Designing a helical minibinder against a Myxococcota carrier domain

The site on this carrier domain-containing protein from Myxococcota posed a problem of mixed chemistry. Greasy side chains lay among acidic and basic ones, so a binder had to cover a nonpolar surface without leaving charged groups stranded. Every structure and outcome described here was computed, and none was measured.

Target sequence: MLPSRESPSGEQRMLDAEQLATVLEAFIRQRFRVRADDDGFTRKTNLWEEGYVDSAGVVEVLAFLEEQVGARLPDDLLFEPEFATIDGMARMSLEGT

Starting binder, 63 residues: MSEKKKKRLKKLEKQLEFLADMIEALRELEKEGKMDAKTAERLTERLKRIAEKIRKKIEKEFA

The two are predicted to dock like this:
């Protein structure tokens, strides 16, 4: 028996925005080979406009997001400007769950 | 005719262009083994649905 009410759905433990943003950042840095010393890459950087992630990259990020939060992402998020940022992506994806 | 209306139309057209690029990219990722078929199919269907909504918005606002 767990003395803390840790969720029985432990596979959904990535339910706060900071945790999702951390995982998203790690995934994006690794997948798109963002340099550790790239000062232009932040959690508020518009990844589409700044060219860190192209159209193929966006679909990979969407696949990763759906894996983390499920297929509940609203269709209308894709073109919201804030959604192109790691912080915005994390927050807006969780507001749909 | 207005600049605001022309700008909004161009924005929606660029969104359709981006969606088409994404759908093609999904096809390529699956072909290269970088994305499984079920995920690629699910995302393709979603992107097509979004594109249809945008096409209908253009038709309604600019027809």
């Amino acid at each position: 028996m767990l003395p803390s009410r840790e969720s029985p759905s432990g596979e959904q433990r990535m339910l706060d925005a900071e945790q999702l943003a951390t995982v998203l950042e790690a995934f994006i840095r690794q997948r798109f080979r963002v340099r550790a010393d790239d000062d232009g890459f932040t959690r508020k950087t518009n990844l589409w406009e700044e060219g860190y992630v192209d159209s193929a990259g966006v679909v990979e990020v969407l696949a990763f997001l759906e894996e983390q939060v499920g297929a509940r992402l609203p269709d209308d998020l894709l073109f919201e400007p804030e959604f192109a940022t790691i912080d915005g992506m994390a927050r807006m994806s969780l507001e749909g769950t | 005719m207005s600049e605001k209306k022309k700008k909004r139309l161009k924005k929606l057209e660029k969104q359709l262009e981006f969606l088409a690029d994404m759908i093609e990219a999904l096809r390529e990722l699956e072909k290269e083994g970088k994305m499984d078929a079920k995920t690629a199919e699910r995302l393709t269907e979603r992107l097509k649905r979004i594109a249809e909504k945008i096409r209908k918005k253009i038709e309604k606002e600019f027809a």

The binder's first helix lay along the target's S55, A56, V58, V59, E60, L78 and F79, while its second faced the target's A63, E66, L73 and D75. Each variant was made from the best design so far, called the template. Throughout, replaced residues belong to the binder, and the residues they touched belong to the target.

The first variant was L26→M + M35→Y. L26 had rested on the target's V59, while M35, in the binder's loop, only grazed V59, E60 and A63. With these replacements, the complex was predicted to form about as readily as before. M26 kept the V59 contact, and Y35 settled against E60 and A63. The binder's K34 also came near the target's R31, a pairing of like charges that may have offset the added packing.

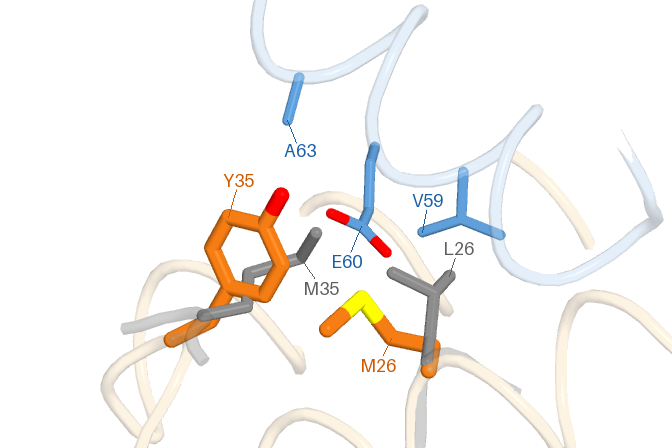
M35→Y and L26→M beside the target's V59, E60 and A63, with old side chains gray, new ones orange and target residues blue. In every panel, a dashed line is a polar contact in that particular model; only those that persist from model to model count as bonds in the text.

Next came Q15→T + R46→I. Q15 had leaned on the target's F79, and R46 had formed salt bridges with E66 and D75 while touching L73 and hydrogen-bonding to its backbone. Against the template, this variant was predicted to be far worse. T15 made no stable contact, and I46 merely lay against D75. The binder's I50 reached L78 and F79, but its F18 and L19 left F79. Isoleucine cannot replace arginine's charge or hydrogen bonding, which probably contributed, as may the changes around F79.

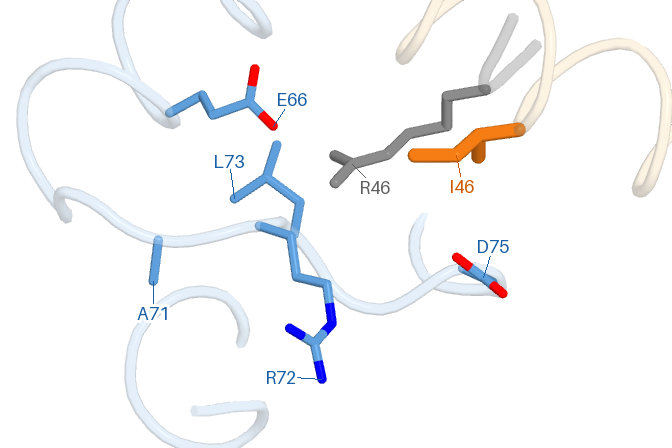
R46→I with the target's E66, R72, L73 and D75.

In F18→W + L29→Y, F18 had covered the target's S55, V58 and F79, and L29 had touched E60. Once these were introduced, the modelled binding was neither appreciably tighter nor weaker. W18 exchanged F79 for W48, while Y29 added V59 and a hydrogen bond to E60. Both larger rings apparently fitted, without a net benefit.

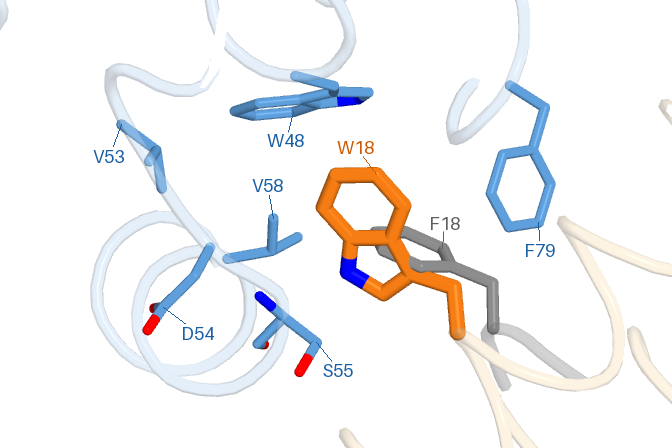
F18→W with the target's W48, S55, V58 and F79.

Q15→L + R46→M replaced the glutamine on the target's F79 and the arginine bridging E66 and D75. The complex was expected to form less readily. L15 still touched F79, but M46 only brushed its surroundings. The binder's F18 moved from F79 to W48, its L19 lost F79, and its L29 lost E60. Methionine has length but no charge, so the missing salt bridges were again a plausible cause.

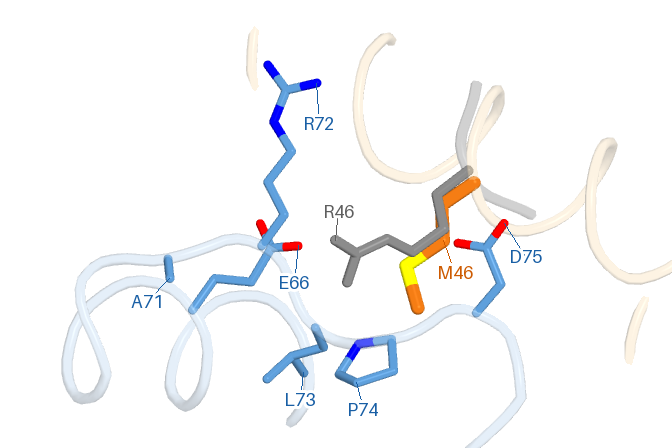
R46→M with the target's E66, L73, P74 and D75.

Q15→Y + D21→Y + L47→I changed the F79 contact along with two marginal ones, D21 near the target's S55 and L47 near V59 and L78. The prediction placed this variant far below the template. It could not be positioned on the target with confidence, so there were no dependable contacts to explain the result.

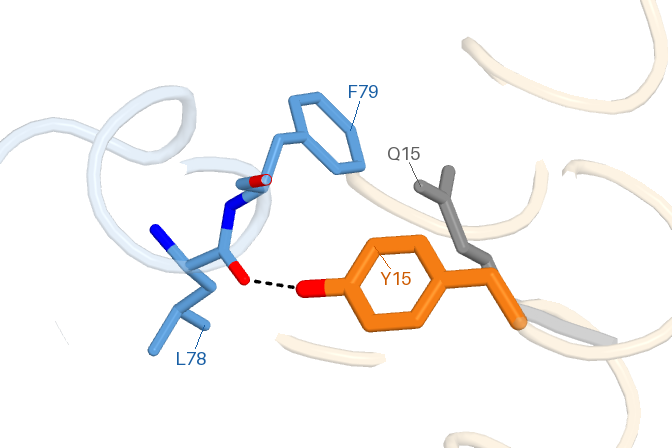
Q15→Y with the target's L78 and F79.

L26→A + R42→A shortened the leucine on the target's V59 and the arginine paired with E66. With both in place, the binder became weaker in the prediction. A26 hardly reached V59, A42 had no lasting partner, and the binder's L43 slipped off A63. Losing the salt bridge may have loosened this stretch of the second helix, although the two replacements were not separated.

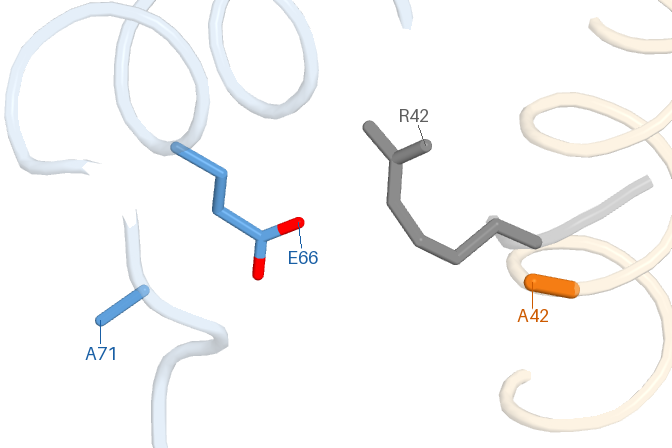
R42→A with the target's E66 and A71.

Q15→S + L47→V put smaller residues where Q15 had met the target's F79 and L47 had skimmed V59 and L78. The complex was predicted to form far less readily. No reliable binding arrangement emerged, leaving the cause open. Both variants with a β-branched residue at 47 had now fared this way, but both also changed position 15.

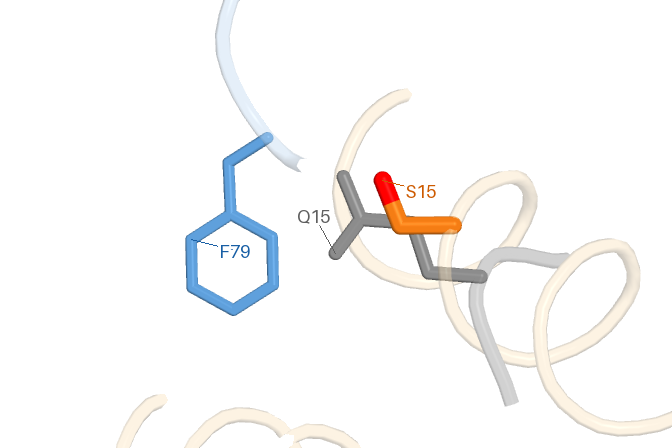
Q15→S with the target's F79.

Q15→S + L19→Q altered two residues that had both rested on the target's F79. Compared with the template, the computed result was far worse. S15 scarcely reached F79, and Q19 only grazed L78. The binder's F18 lost F79 and its M22 lost L78, while its K53 gained a salt bridge with the target's D76. That new charge pair apparently could not compensate for uncovering the hydrophobic patch.

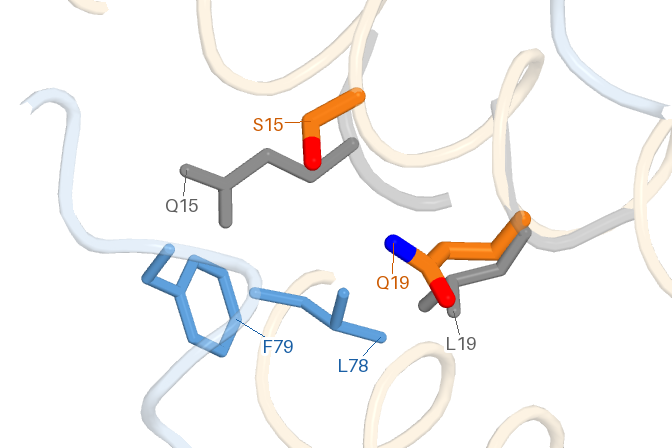
L19→Q and Q15→S with the target's L78 and F79.

In R42→L + I50→L + K53→P, R42 had paired with the target's E66, I50 had lain against D75, and K53 had been at the edge of contact with D75. These replacements gave a weaker predicted binder. L50 added F79, but L42 and P53 held no contacts. The binder's F18 and M22 left S55, and its L43 left A63. The lost salt bridge and a helix-disrupting proline were both plausible costs.

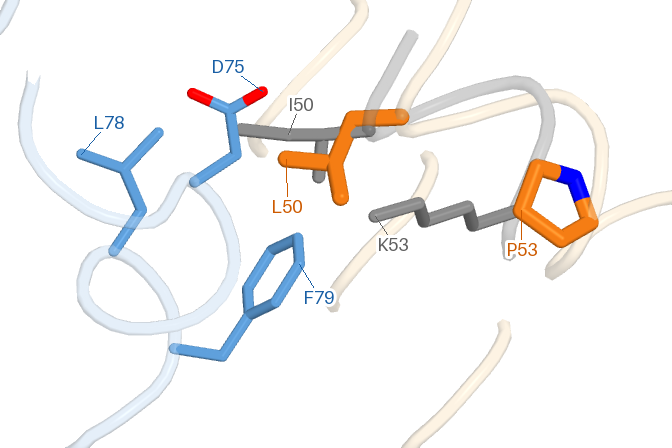
I50→L and K53→P with the target's D75, L78 and F79.

Q15→E + L29→F + R42→L replaced residues that had touched the target's F79, E60 and E66, respectively. The modelled complex formed less readily. E15 kept F79 and F29 spread over A56, V59 and E60, but L42 only brushed R72. As in the earlier variants lacking R42, the binder's L43 lost A63, suggesting that the arginine helped seat this part of the helix.

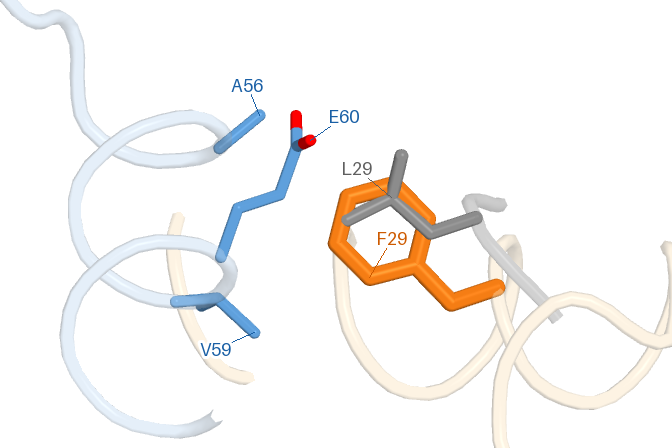
L29→F with the target's A56, V59 and E60.

In M22→L + L26→A + K53→R, M22 had sat among the target's S55, V58, V59 and L78, L26 had touched V59, and K53 had hardly reached D75. This variant was predicted to be better, and it became the template. L22 kept methionine's partners, and R53 formed a salt bridge with D75 as the binder's R49 lost its own. A26 had little contact, but the binder's L29 gained A56 and V59 and its M35 gained V59, while its F18 left S55 and V58. The smaller residue at 26 may have let its neighbors close in. Since L26→A had also appeared in a weaker predicted binder, any benefit probably depended on the accompanying replacements.

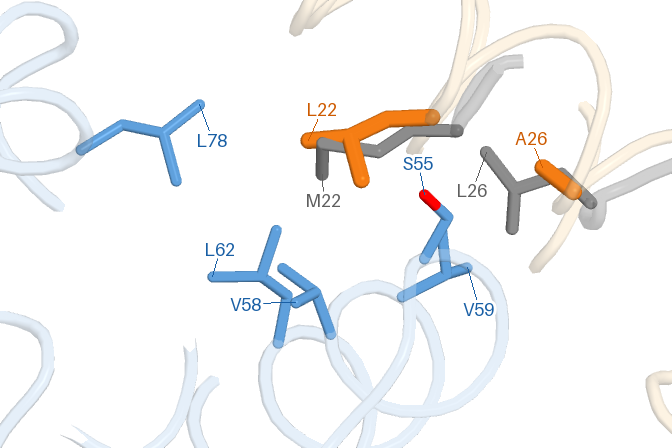
M22→L and L26→A with the target's S55, V58, V59 and L78.

L22→F + L43→H replaced the leucine among the target's S55, V58, V59 and L78 and the leucine now on L62 and A63. Once they were introduced, the expected binding became far weaker. F22 lost V59 and H43 lost A63. The binder's R49 regained its salt bridge with D75, while its R53 packed there no longer. A rigid ring at 22 may have fitted poorly, and histidine may have been too polar for its neighbors.

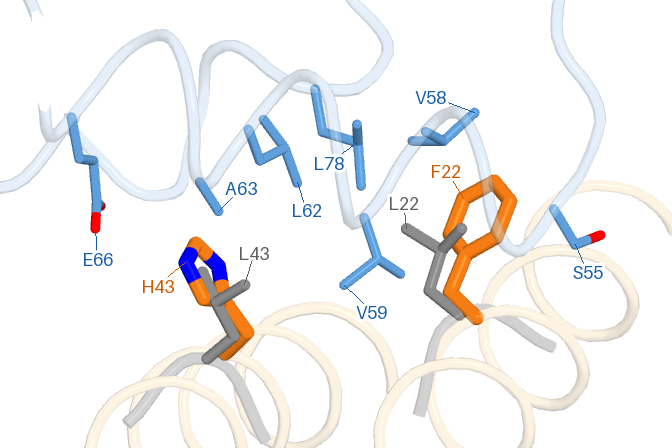
L22→F and L43→H with the target's V58, V59, L62, A63 and L78.

In Q15→R + L47→F, Q15 had touched the target's F79 and L47 had just skirted L78. The complex was predicted to form more readily, and both replacements entered the template. R15 stayed on F79, while F47 reached V59, L62 and L78. The binder's F18 regained V58 and its R49 bridged to D75, although its R53 stopped packing on D75 and its I54 left F79. Phenylalanine probably filled space that leucine had left open. Arginine can lie favorably against an aromatic ring, but its share was not isolated.

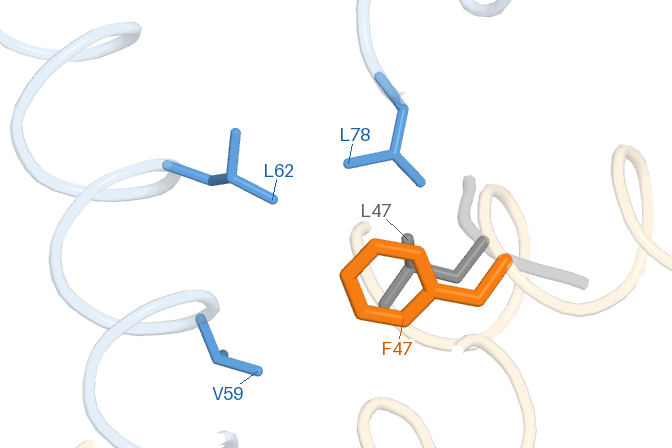
L47→F with the target's V59, L62 and L78.

L43→M + F47→W changed the leucine on the target's A63 and the ring on V59, L62 and L78. The computed result was roughly equivalent, and the template stood. M43 touched L62 and A63, while W47 kept only V59. The binder's A26 gained V59 and its I50 gained F79, but its F18 lost V58 and its R49 lost the D75 salt bridge. Gains and losses seemed to cancel.

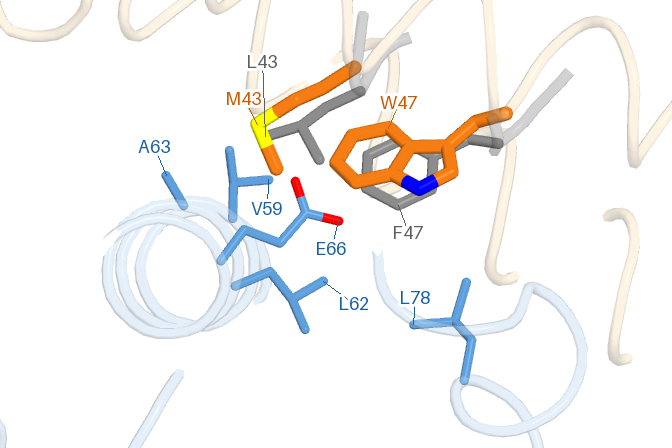
F47→W and L43→M with the target's V59, L62, A63 and L78.

R42→Q + R46→P + R49→H replaced arginines that had bridged to the target's E66 (R42), to E66 and D75 (R46), and to D75 (R49). With these introduced, the binder was predicted to be weaker. Q42 made a backbone hydrogen bond with R72, P46 lay against D75, and H49 found no stable partner. The binder's F47 also lost V59, and its F18 lost V58. Removing R49 ended a like-charge approach to the target's R72, but the lost salt bridges and a mid-helix proline probably outweighed that relief.

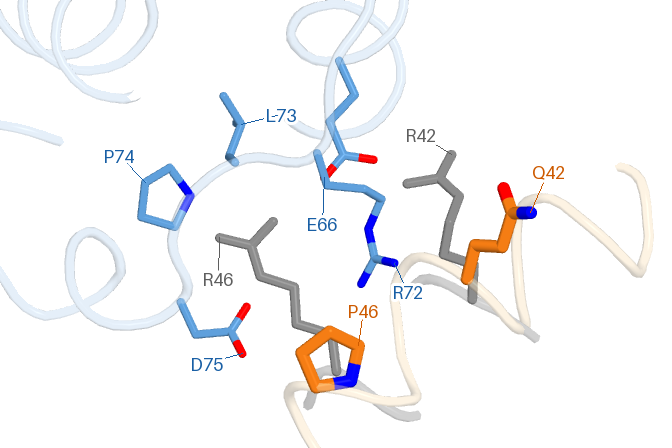
R46→P and R42→Q with the target's E66, R72, L73 and D75.

In L19→V + I50→M, L19 had rested on the target's F79 and I50 on D75. The complex was expected to form more readily, and this variant became the template. V19 retained F79, while M50 extended across D75, L78 and F79. The binder's R46 added packing on R72, although its F18 lost V58, its L22 lost L78 and its L43 lost A63. Methionine's flexible reach may have improved coverage of the hydrophobic patch, but it was not tested apart from the valine.

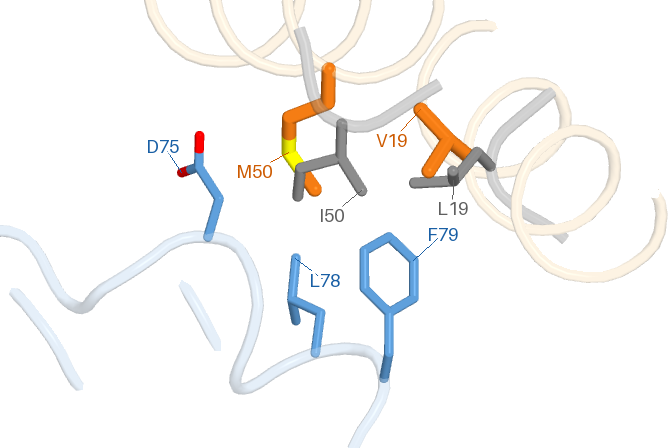
I50→M and L19→V with the target's D75, L78 and F79.

That variant was the best overall, carrying Q15→R + L19→V + M22→L + L26→A + L47→F + I50→M + K53→R. It was predicted to be far better than the starting binder, with a confidently modelled interface.

Final binder: MSEKKKKRLKKLEKRLEFVADLIEAARELEKEGKMDAKTAERLTERFKRMAERIRKKIEKEFA

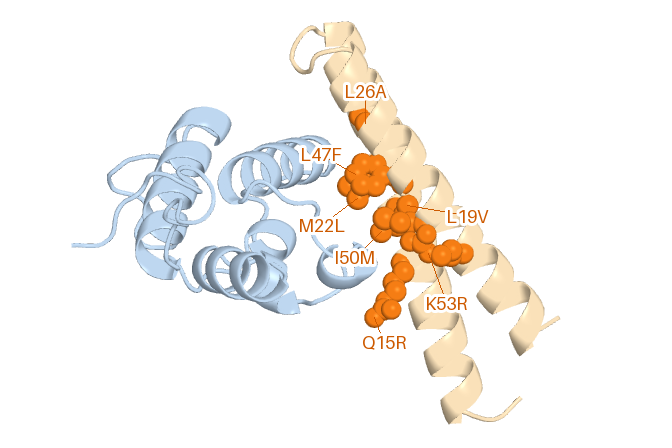
The whole final complex, with the target pale blue, the binder pale orange and side chains that differ from the start shown as orange spheres.

Taken together, the predictions favored nonpolar cover over the target's hydrophobic residues and arginines facing its acidic ones. The target's L78 and F79 were covered by the binder's F18 and M50, with V19 and the long side chain of R15 also on F79. Around the target's V59, the favored combination was leucine at 22, alanine at 26, L29 and M35, and phenylalanine at 47 reaching to L62. The binder's R46 held the target's E66, D75 and L73 backbone, with R53 also pairing with D75. R42 seemed worth keeping, although it was not among the final contacts.

The predictions disfavored variants that removed R42 or R46, put proline in the second helix, placed serine or threonine at 15, made 19 polar, put β-branched residues at 47, or combined phenylalanine at 22 with histidine at 43. Variants with larger rings at 18, 29, 35 or 47 than those finally retained brought no predicted gain. Because replacements always came in groups, these preferences applied more firmly to combinations than to any single residue.